# Reading a minibinder's interface with a gene transfer agent protein

The starting design is a 63-residue helical minibinder set against a gene transfer agent family protein from Oceaniovalibus sp. ACAM 378. Its second helix lies along a hydrophobic surface, with the first and third helices making contact on either side. All structures here are models, so every effect on binding is a prediction rather than a measurement.

Target: MANALKGEVAVTVAGKVWILLMDFNAMCAFEEETKLKVTEFMDQMENGGDLSAIHIRAFIWCMLLERQPDATKKDAGRVLSEDPDALTRALGAAFPDAEADTEEAPGEAKAAQG

Starting design: MSLLEKLKKILKSEKSDALAAFSLALIAYLMSLITGDEEEKEEYKEIARKFIRRAKKIFKKYQ

Predicted complex (target, then binder):
Amino acid sequence: MANALKGEVAVTVAGKVWILLMDFNAMCAFEEETKLKVTEFMDQMENGGDLSAIHIRAFIWCMLLERQPDATKKDAGRVLSEDPDALTRALGAAFPDAEADTEEAPGEAKAAQG
Amino acid sequence: MSLLEKLKKILKSEKSDALAAFSLALIAYLMSLITGDEEEKEEYKEIARKFIRRAKKIFKKYQ
């Protein structure tokens, strides 16, 4: 299970639970894979640089390695892209207020129409 | 609610988490590449930029 005190985030994609962790080892793995430091990648994104899908996928992949050492780059691509709503929800739960925003009225009258 | 609306609401929150902020920036960036709507593309890019700025501030705090 994910340990939020360690900065771990759990997401369920395609019926599997994936645990993401950004730690020093993940940052090193990203640099080895891409030849970019994590800080350089952040700078590129902030300044409107051309980010490749390969680097985006590599970043997710590196965050999977600590808890899922057998995770593949294809796994990372699926975690990122197959159900972006699920990933956003899990990450938003690690950020406050996601539950408050989404619990306004589950099953309210508009939903009852269906 | 739409993914864009969820990202906007999360962005307005004040609590910080570098992993979440950076990962949400990647999602927003990915959506900006996929969407066919030019207005949404620009909104996603702006959201991604704001999340990455938040993540960078968190990294500095942990140094």
């Amino acid at each position: 299970m994910a340990n939020a005190l360690k900065g771990e985030v759990a997401v369920t994609v395609a019926g599997k639970v994936w645990i993401l962790l950004m730690d020093f080892n993940a940052m090193c793995a990203f640099e080895e894979e891409t030849k970019l430091k994590v800080t350089e990648f952040m700078d590129q994104m902030e300044n409107g640089g051309d980010l490749s899908a390969i680097h985006i996928r590599a970043f997710i992949w590196c965050m999977l390695l600590e808890r899922q050492p057998d995770a593949t780059k294809k796994d990372a691509g699926r975690v990122l892209s197959e159900d972006p709503d699920a990933l956003t929800r899990a990450l938003g739960a690690a950020f406050p207020d996601a539950e408050a925003d989404t619990e306004e009225a589950p099953g309210e009258a508009k939903a009852a129409q269906g | 609610m739409s993914l864009l609306e969820k990202l906007k609401k999360i962005l307005k929150s004040e609590k910080s988490d570098a992993l979440a902020a950076f990962s949400l920036a990647l999602i927003a960036y990915l959506m900006s590449l996929i969407t066919g709507d030019e207005e949404e593309k620009e909104e996603y890019k702006e959201i991604a930029r704001k999340f990455i700025r938040r993540a960078k501030k968190i990294f500095k705090k942990y140094q």

Each mutant is built on the best design so far, called the reference. Edited residues always belong to the binder.

## The central helix and its surroundings

Problem: Ala20 rests against target Phe95. Should serine in its place go into affinity maturation?

Solution: Optional; predicted binding seems unaffected, and the reference stays. Serine only grazes target Gly7 and Phe95, but new contacts elsewhere may compensate.

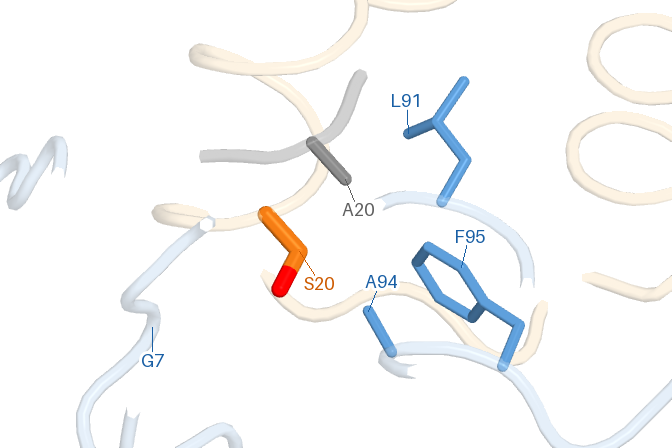
Serine in place of Ala20 near target Gly7 and Phe95, with the old side chain gray, the new one orange and target residues blue. Here and below, any dashes link polar atoms that lie close in one sampled model; only those that persist from model to model count as bonds in the text.

Problem: Lys15 brushes target Phe95 and Pro96. Tyr29 meets target Leu51 and Ile56 and hydrogen-bonds to the Gly49 and Leu51 backbone. Lys56 touches target Met42 and forms salt bridges with Asp43 and Glu46. How does a mutant with phenylalanine in place of Lys15 and histidine in place of both Tyr29 and Lys56 compare?

Solution: It falls short of the reference in predicted affinity and has no reliable pose. Histidine may be too short to preserve those polar links, though no edit is isolated.

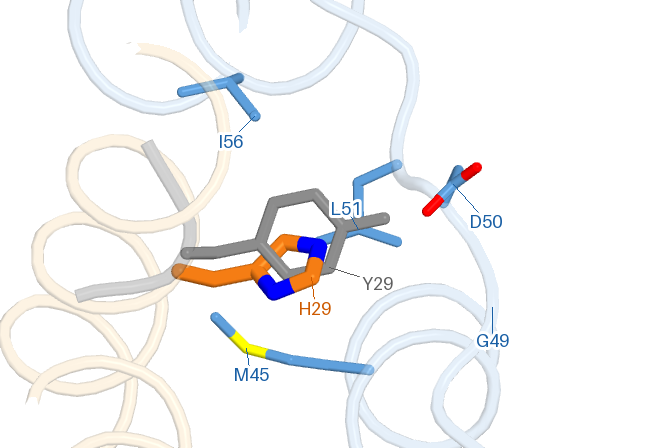
Histidine in place of Tyr29, near target Gly49, Leu51 and Ile56.

Problem: Ala21 and Phe51 both graze target Phe95. Is leucine in place of Ala21, phenylalanine in place of the hydrogen-bonding Tyr29 and methionine in place of Phe51 an improvement?

Solution: No; predicted binding is neither better nor worse, so the reference stands. Leu21 still grazes target Phe95, and Met51 makes no lasting contact. Phe29 loses the hydrogen bonds but still meets target Leu51, suggesting that the ring can suffice.

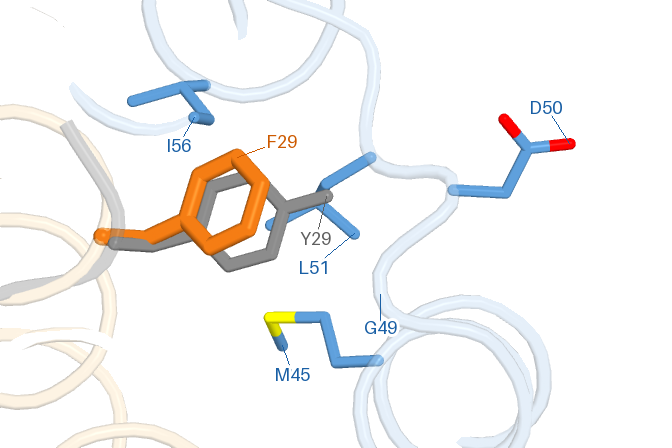
Phenylalanine in place of Tyr29, near target Gly49, Leu51 and Ile56.

Problem: Ala25 brushes target Met45, while Arg49 and Lys56 both engage target Glu46. Valine in place of Ala25, glycine in place of Arg49 and methionine in place of Lys56: gain, loss or wash?

Solution: A predicted loss, with no dependable placement. Methionine cannot form salt bridges and glycine tends to destabilize helices; either might contribute.

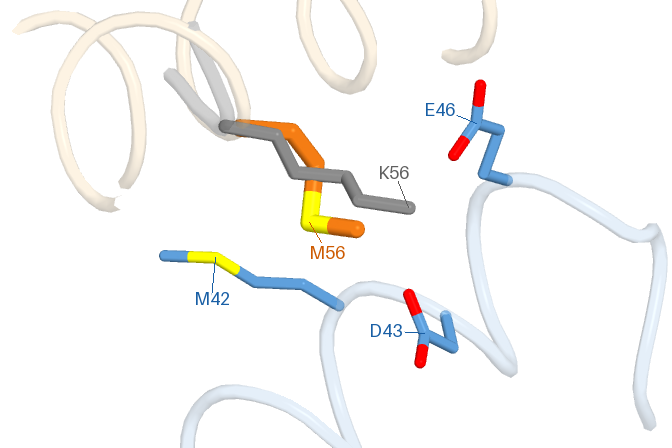
Methionine in place of Lys56, overlaid on the earlier pose beside target Met42, Asp43 and Glu46.

Problem: Ser23 touches target Leu91. Which is predicted to bind more tightly, the reference or a mutant with methionine in place of Ser23?

Solution: The mutant, by prediction, and it becomes the reference. Methionine keeps target Leu91 and also reaches Leu20 and Met63. Its long, flexible side chain probably fills hydrophobic space that serine leaves empty.

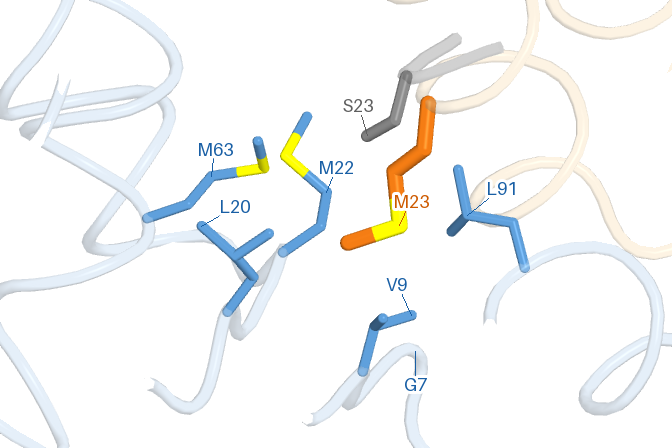
Methionine in place of Ser23, among target Leu20, Met63 and Leu91.

Problem: Leu19 touches target Met22, and Phe22 lies against target Met22, Phe41, Met42 and Phe59. Are asparagine in place of Leu19 and leucine in place of Phe22 expected to make the binder stickier?

Solution: Yes, stickier in the model, and both edits carry forward. Asn19 adds a hydrogen bond to the target Met22 backbone, Leu22 gives up target Phe41, and the pose shifts. The smaller leucine may let the helix settle better, but the credit cannot be divided.

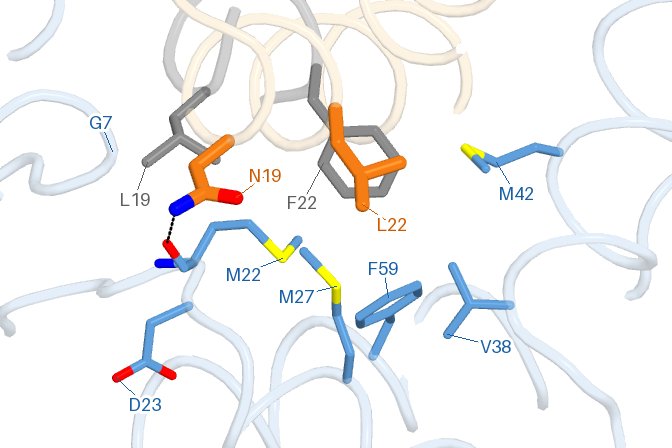
Asparagine in place of Leu19 and leucine in place of Phe22, near target Met22, Met42 and Phe59.

Problem: Leu30 now contacts target Ile56 and Leu80. Should alanine in its place go into affinity maturation?

Solution: Yes; it is predicted to boost binding and joins the reference. Ala30 keeps target Leu80, which binder Met31 and Ile34 now also reach, although Asn19 loses its hydrogen bond. Less bulk may let this end of the helix approach more closely.

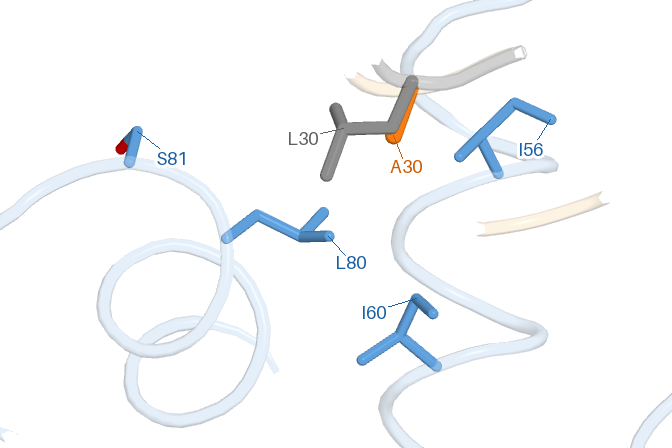
Alanine in place of Leu30, near target Ile56 and Leu80.

## The core and the first helix

Problem: Ile10 touches target Leu91 and Phe95, Glu14 has no lasting partner, and Asn19 meets target Met22. How does predicted affinity compare with methionine in place of Ile10, tyrosine in place of Glu14 and phenylalanine in place of Asn19?

Solution: The mutant is predicted to fall far short of the reference, and its position is uncertain. A ring at 19 might crowd the target, but the cause is unresolved.

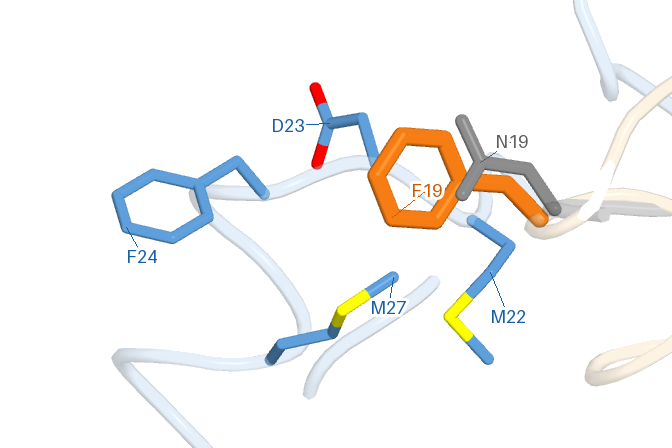
Phenylalanine in place of Asn19, overlaid on the earlier pose beside target Met22 and Phe24.

Problem: Leu22 contacts target Met22, Met27 and Met42. Met23 nestles among target Val9, Leu20, Leu21, Met22 and Met63, and Lys56 retains its salt bridges. Is lysine in place of Leu22, phenylalanine in place of Met23 and leucine in place of Lys56 an improvement?

Solution: No, a large predicted regression, without a trustworthy pose. Burying a charge, forcing a rigid ring into methionine's space and removing salt bridges are all plausible costs.

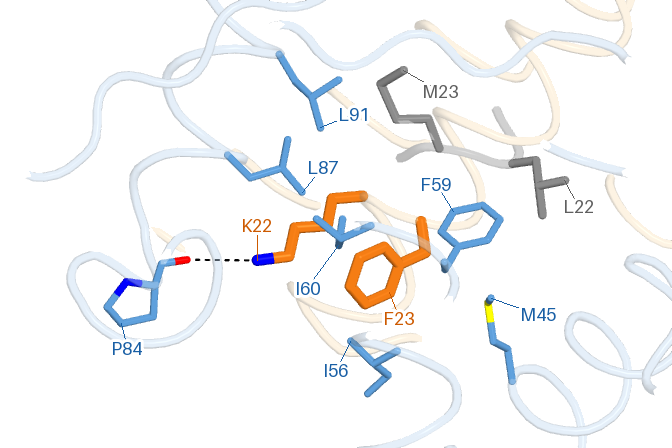
Lysine in place of Leu22 and phenylalanine in place of Met23, shown with target Met45, Phe59 and Leu91.

Problem: Leu22 sits among target methionines, and Ile27 touches target Leu87. Alanine in place of Leu22 and threonine in place of Ile27: gain, loss or wash?

Solution: A heavy predicted loss, with no clear docking position. Both edits remove hydrophobic bulk, probably leaving the core underfilled.

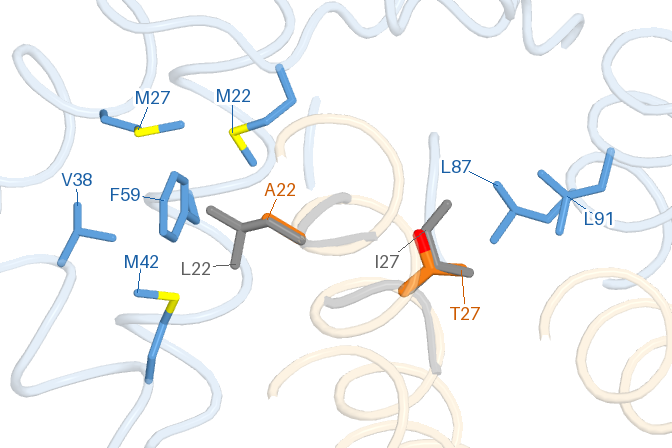
Alanine in place of Leu22 and threonine in place of Ile27, overlaid on the earlier pose near target Met22, Met42 and Leu87.

Problem: Lys9 grazes target Ala98, Lys15 forms a salt bridge with target Asp97, and Asp17 grazes target Leu5. Which is expected to bind more tightly, the reference or a mutant with arginine in place of Lys9, proline in place of Lys15 and glutamate in place of Asp17?

Solution: The reference, by a wide predicted margin. None of the new residues holds a contact, and Met23 loses target Leu20 and Leu21. Proline removes the salt bridge and may reshape the loop, though its share is unknown.

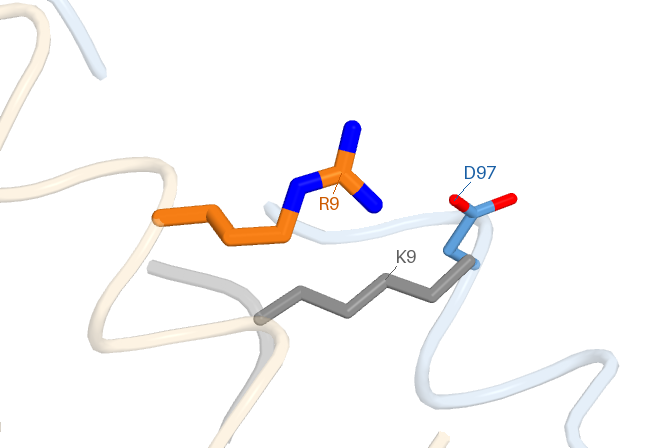
Arginine in place of Lys9, with target Asp97 and the old binder overlaid on the new pose.

Problem: Lys6 touches target Gly92 and pairs with Glu99. Leu26 meets target Phe41, Phe59 and Met63, and Ile52 meets target Met42, Met45 and Glu46. Do leucine in place of Lys6, isoleucine in place of Leu26 and valine in place of Ile52 make the modelled binder stickier?

Solution: Yes, it is predicted to be stickier, and all three edits are kept. Leu6 trades the salt bridge for target Thr88 and Leu91, Ile26 adds target Ile60, and Val52 keeps the same partners. Better hydrophobic fit is the likely shared explanation.

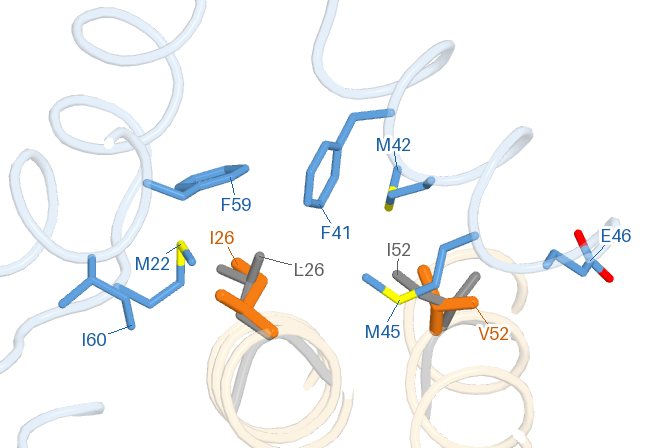
Isoleucine in place of Leu26 and valine in place of Ile52, near target Phe41, Met42, Phe59 and Ile60.

## The rim and the central helix

Problem: Met1 brushes target Thr88 and Glu99, Ser16 has no lasting partner, and Ile34 touches target Leu80 and Ser81. Should proline in place of Met1 and leucine in place of both Ser16 and Ile34 go into affinity maturation?

Solution: Optional; modelled binding is about the same, so the reference stays. Pro1 reaches target Thr102, Leu16 finds target Leu5 and Phe95, and Leu34 keeps the same partners. Met23 loses target Leu20 and Leu21, perhaps offsetting these additions.

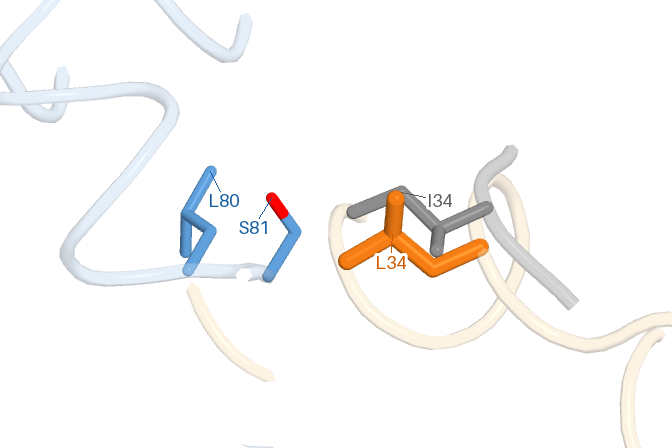
Leucine in place of Ile34, beside target Leu80 and Ser81.

Problem: Lys9 grazes target Ala98 and Thr102, and Glu14 grazes target Phe95. Tyr29 has its backbone hydrogen bonds and meets target Met45, Leu51 and Ile56. How does a mutant with arginine in place of Lys9, aspartate in place of Glu14 and leucine in place of Tyr29 compare?

Solution: It falls short of the reference in predicted affinity. Arg9 meets target Thr102, Asp14 has no partner, and Leu29 keeps only the hydrophobic contacts. Since phenylalanine was tolerated earlier, the missing ring may matter more than the missing hydroxyl, though other edits cloud both comparisons.

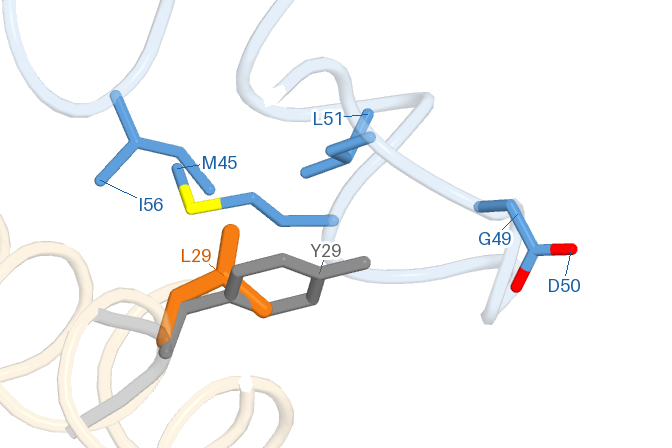
Leucine in place of Tyr29, near target Met45, Leu51 and Ile56.

Problem: Met1 and Glu14 only skim the target, while Lys56 pairs with target Asp43 and Glu46. Is glutamine in place of both Met1 and Lys56, with leucine in place of Glu14, an improvement?

Solution: Yes, a predicted improvement, and it becomes the reference. Gln1 hydrogen-bonds to target Glu99, and Leu14 merely grazes target Phe95. Gln56 hydrogen-bonds to target Asp43 and touches Met42 and Glu46, suggesting that a neutral donor can replace the charge.

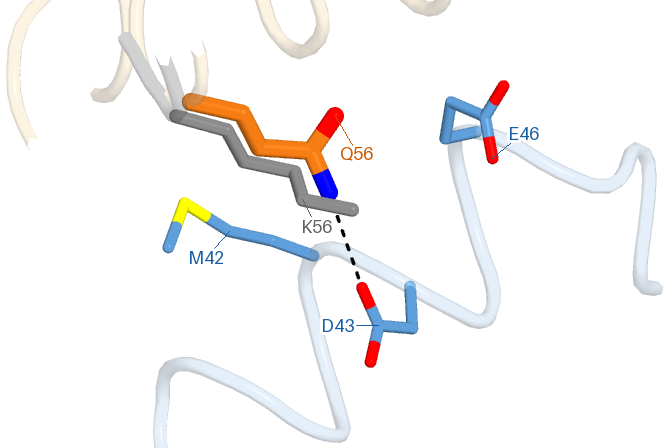
Glutamine in place of Lys56, beside target Met42, Asp43 and Glu46.

Problem: Leu22 contacts target Met22 and Met42. Isoleucine in its place: gain, loss or wash?

Solution: A predicted wash, leaving the reference unchanged. Ile22 keeps only target Met22, but binder Ile26 picks up target Met42, which may compensate.

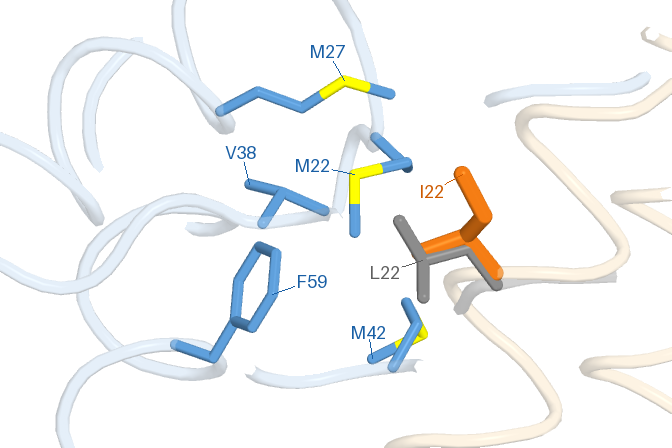
Isoleucine in place of Leu22, near target Met22 and Met42.

Problem: Leu3 touches target Leu87, while Leu22 and Tyr29 retain their partners. Which is predicted to bind more tightly, the reference or a mutant with glutamine in place of Leu3, glutamate in place of Leu22 and valine in place of Tyr29?

Solution: The reference is predicted to, by far, and the mutant cannot be placed reliably. A charge among target methionines and the loss of the ring are likely liabilities, though neither is isolated.

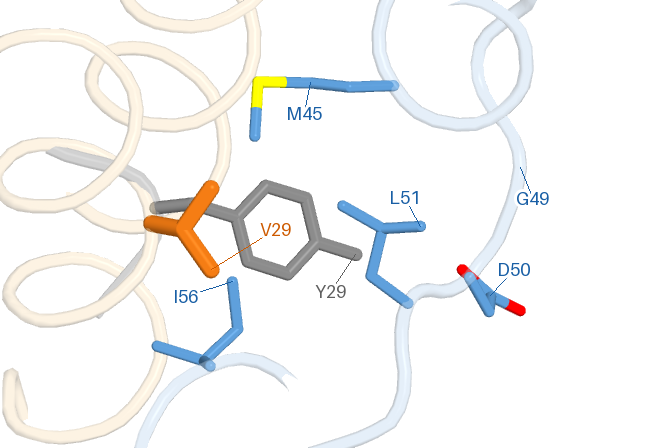
Valine in place of Tyr29, overlaid on the earlier pose near target Gly49, Leu51 and Ile56.

## The interface as a whole

The best design is the reference carrying Gln1, Leu14 and Gln56 along with the earlier retained edits. It is predicted to bind far better than the start, with a confidently modelled interface.

Final design: QSLLELLKKILKSLKSDANAALMLAIIAYAMSLITGDEEEKEEYKEIARKFVRRAQKIFKKYQ

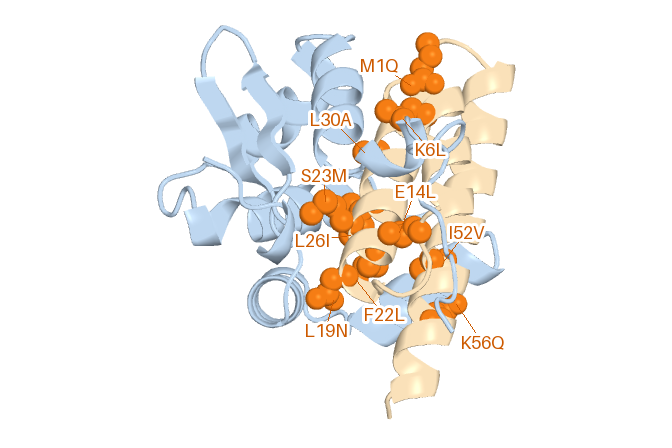
The final complex, with the target pale blue, the binder pale orange and side chains that differ from the start as orange spheres.

The predictions favor a closely fitted hydrophobic central helix on the binder: leucine or isoleucine at 22 against target Met22, methionine at 23 reaching target Leu20 and Met63, isoleucine at 26 and 27, and a small alanine at 30. Methionine at 23 and alanine at 30 have the clearest support, since each was tested alone.

Around this core, they favor an aromatic ring at 29 beside target Leu51, leucine at 6 against target Leu91, and a long hydrogen-bond donor at 56 facing target Asp43. On evidence from combined edits, they disfavor charged or very small residues at 22, aliphatic replacements at 29 and purely hydrophobic side chains at 56.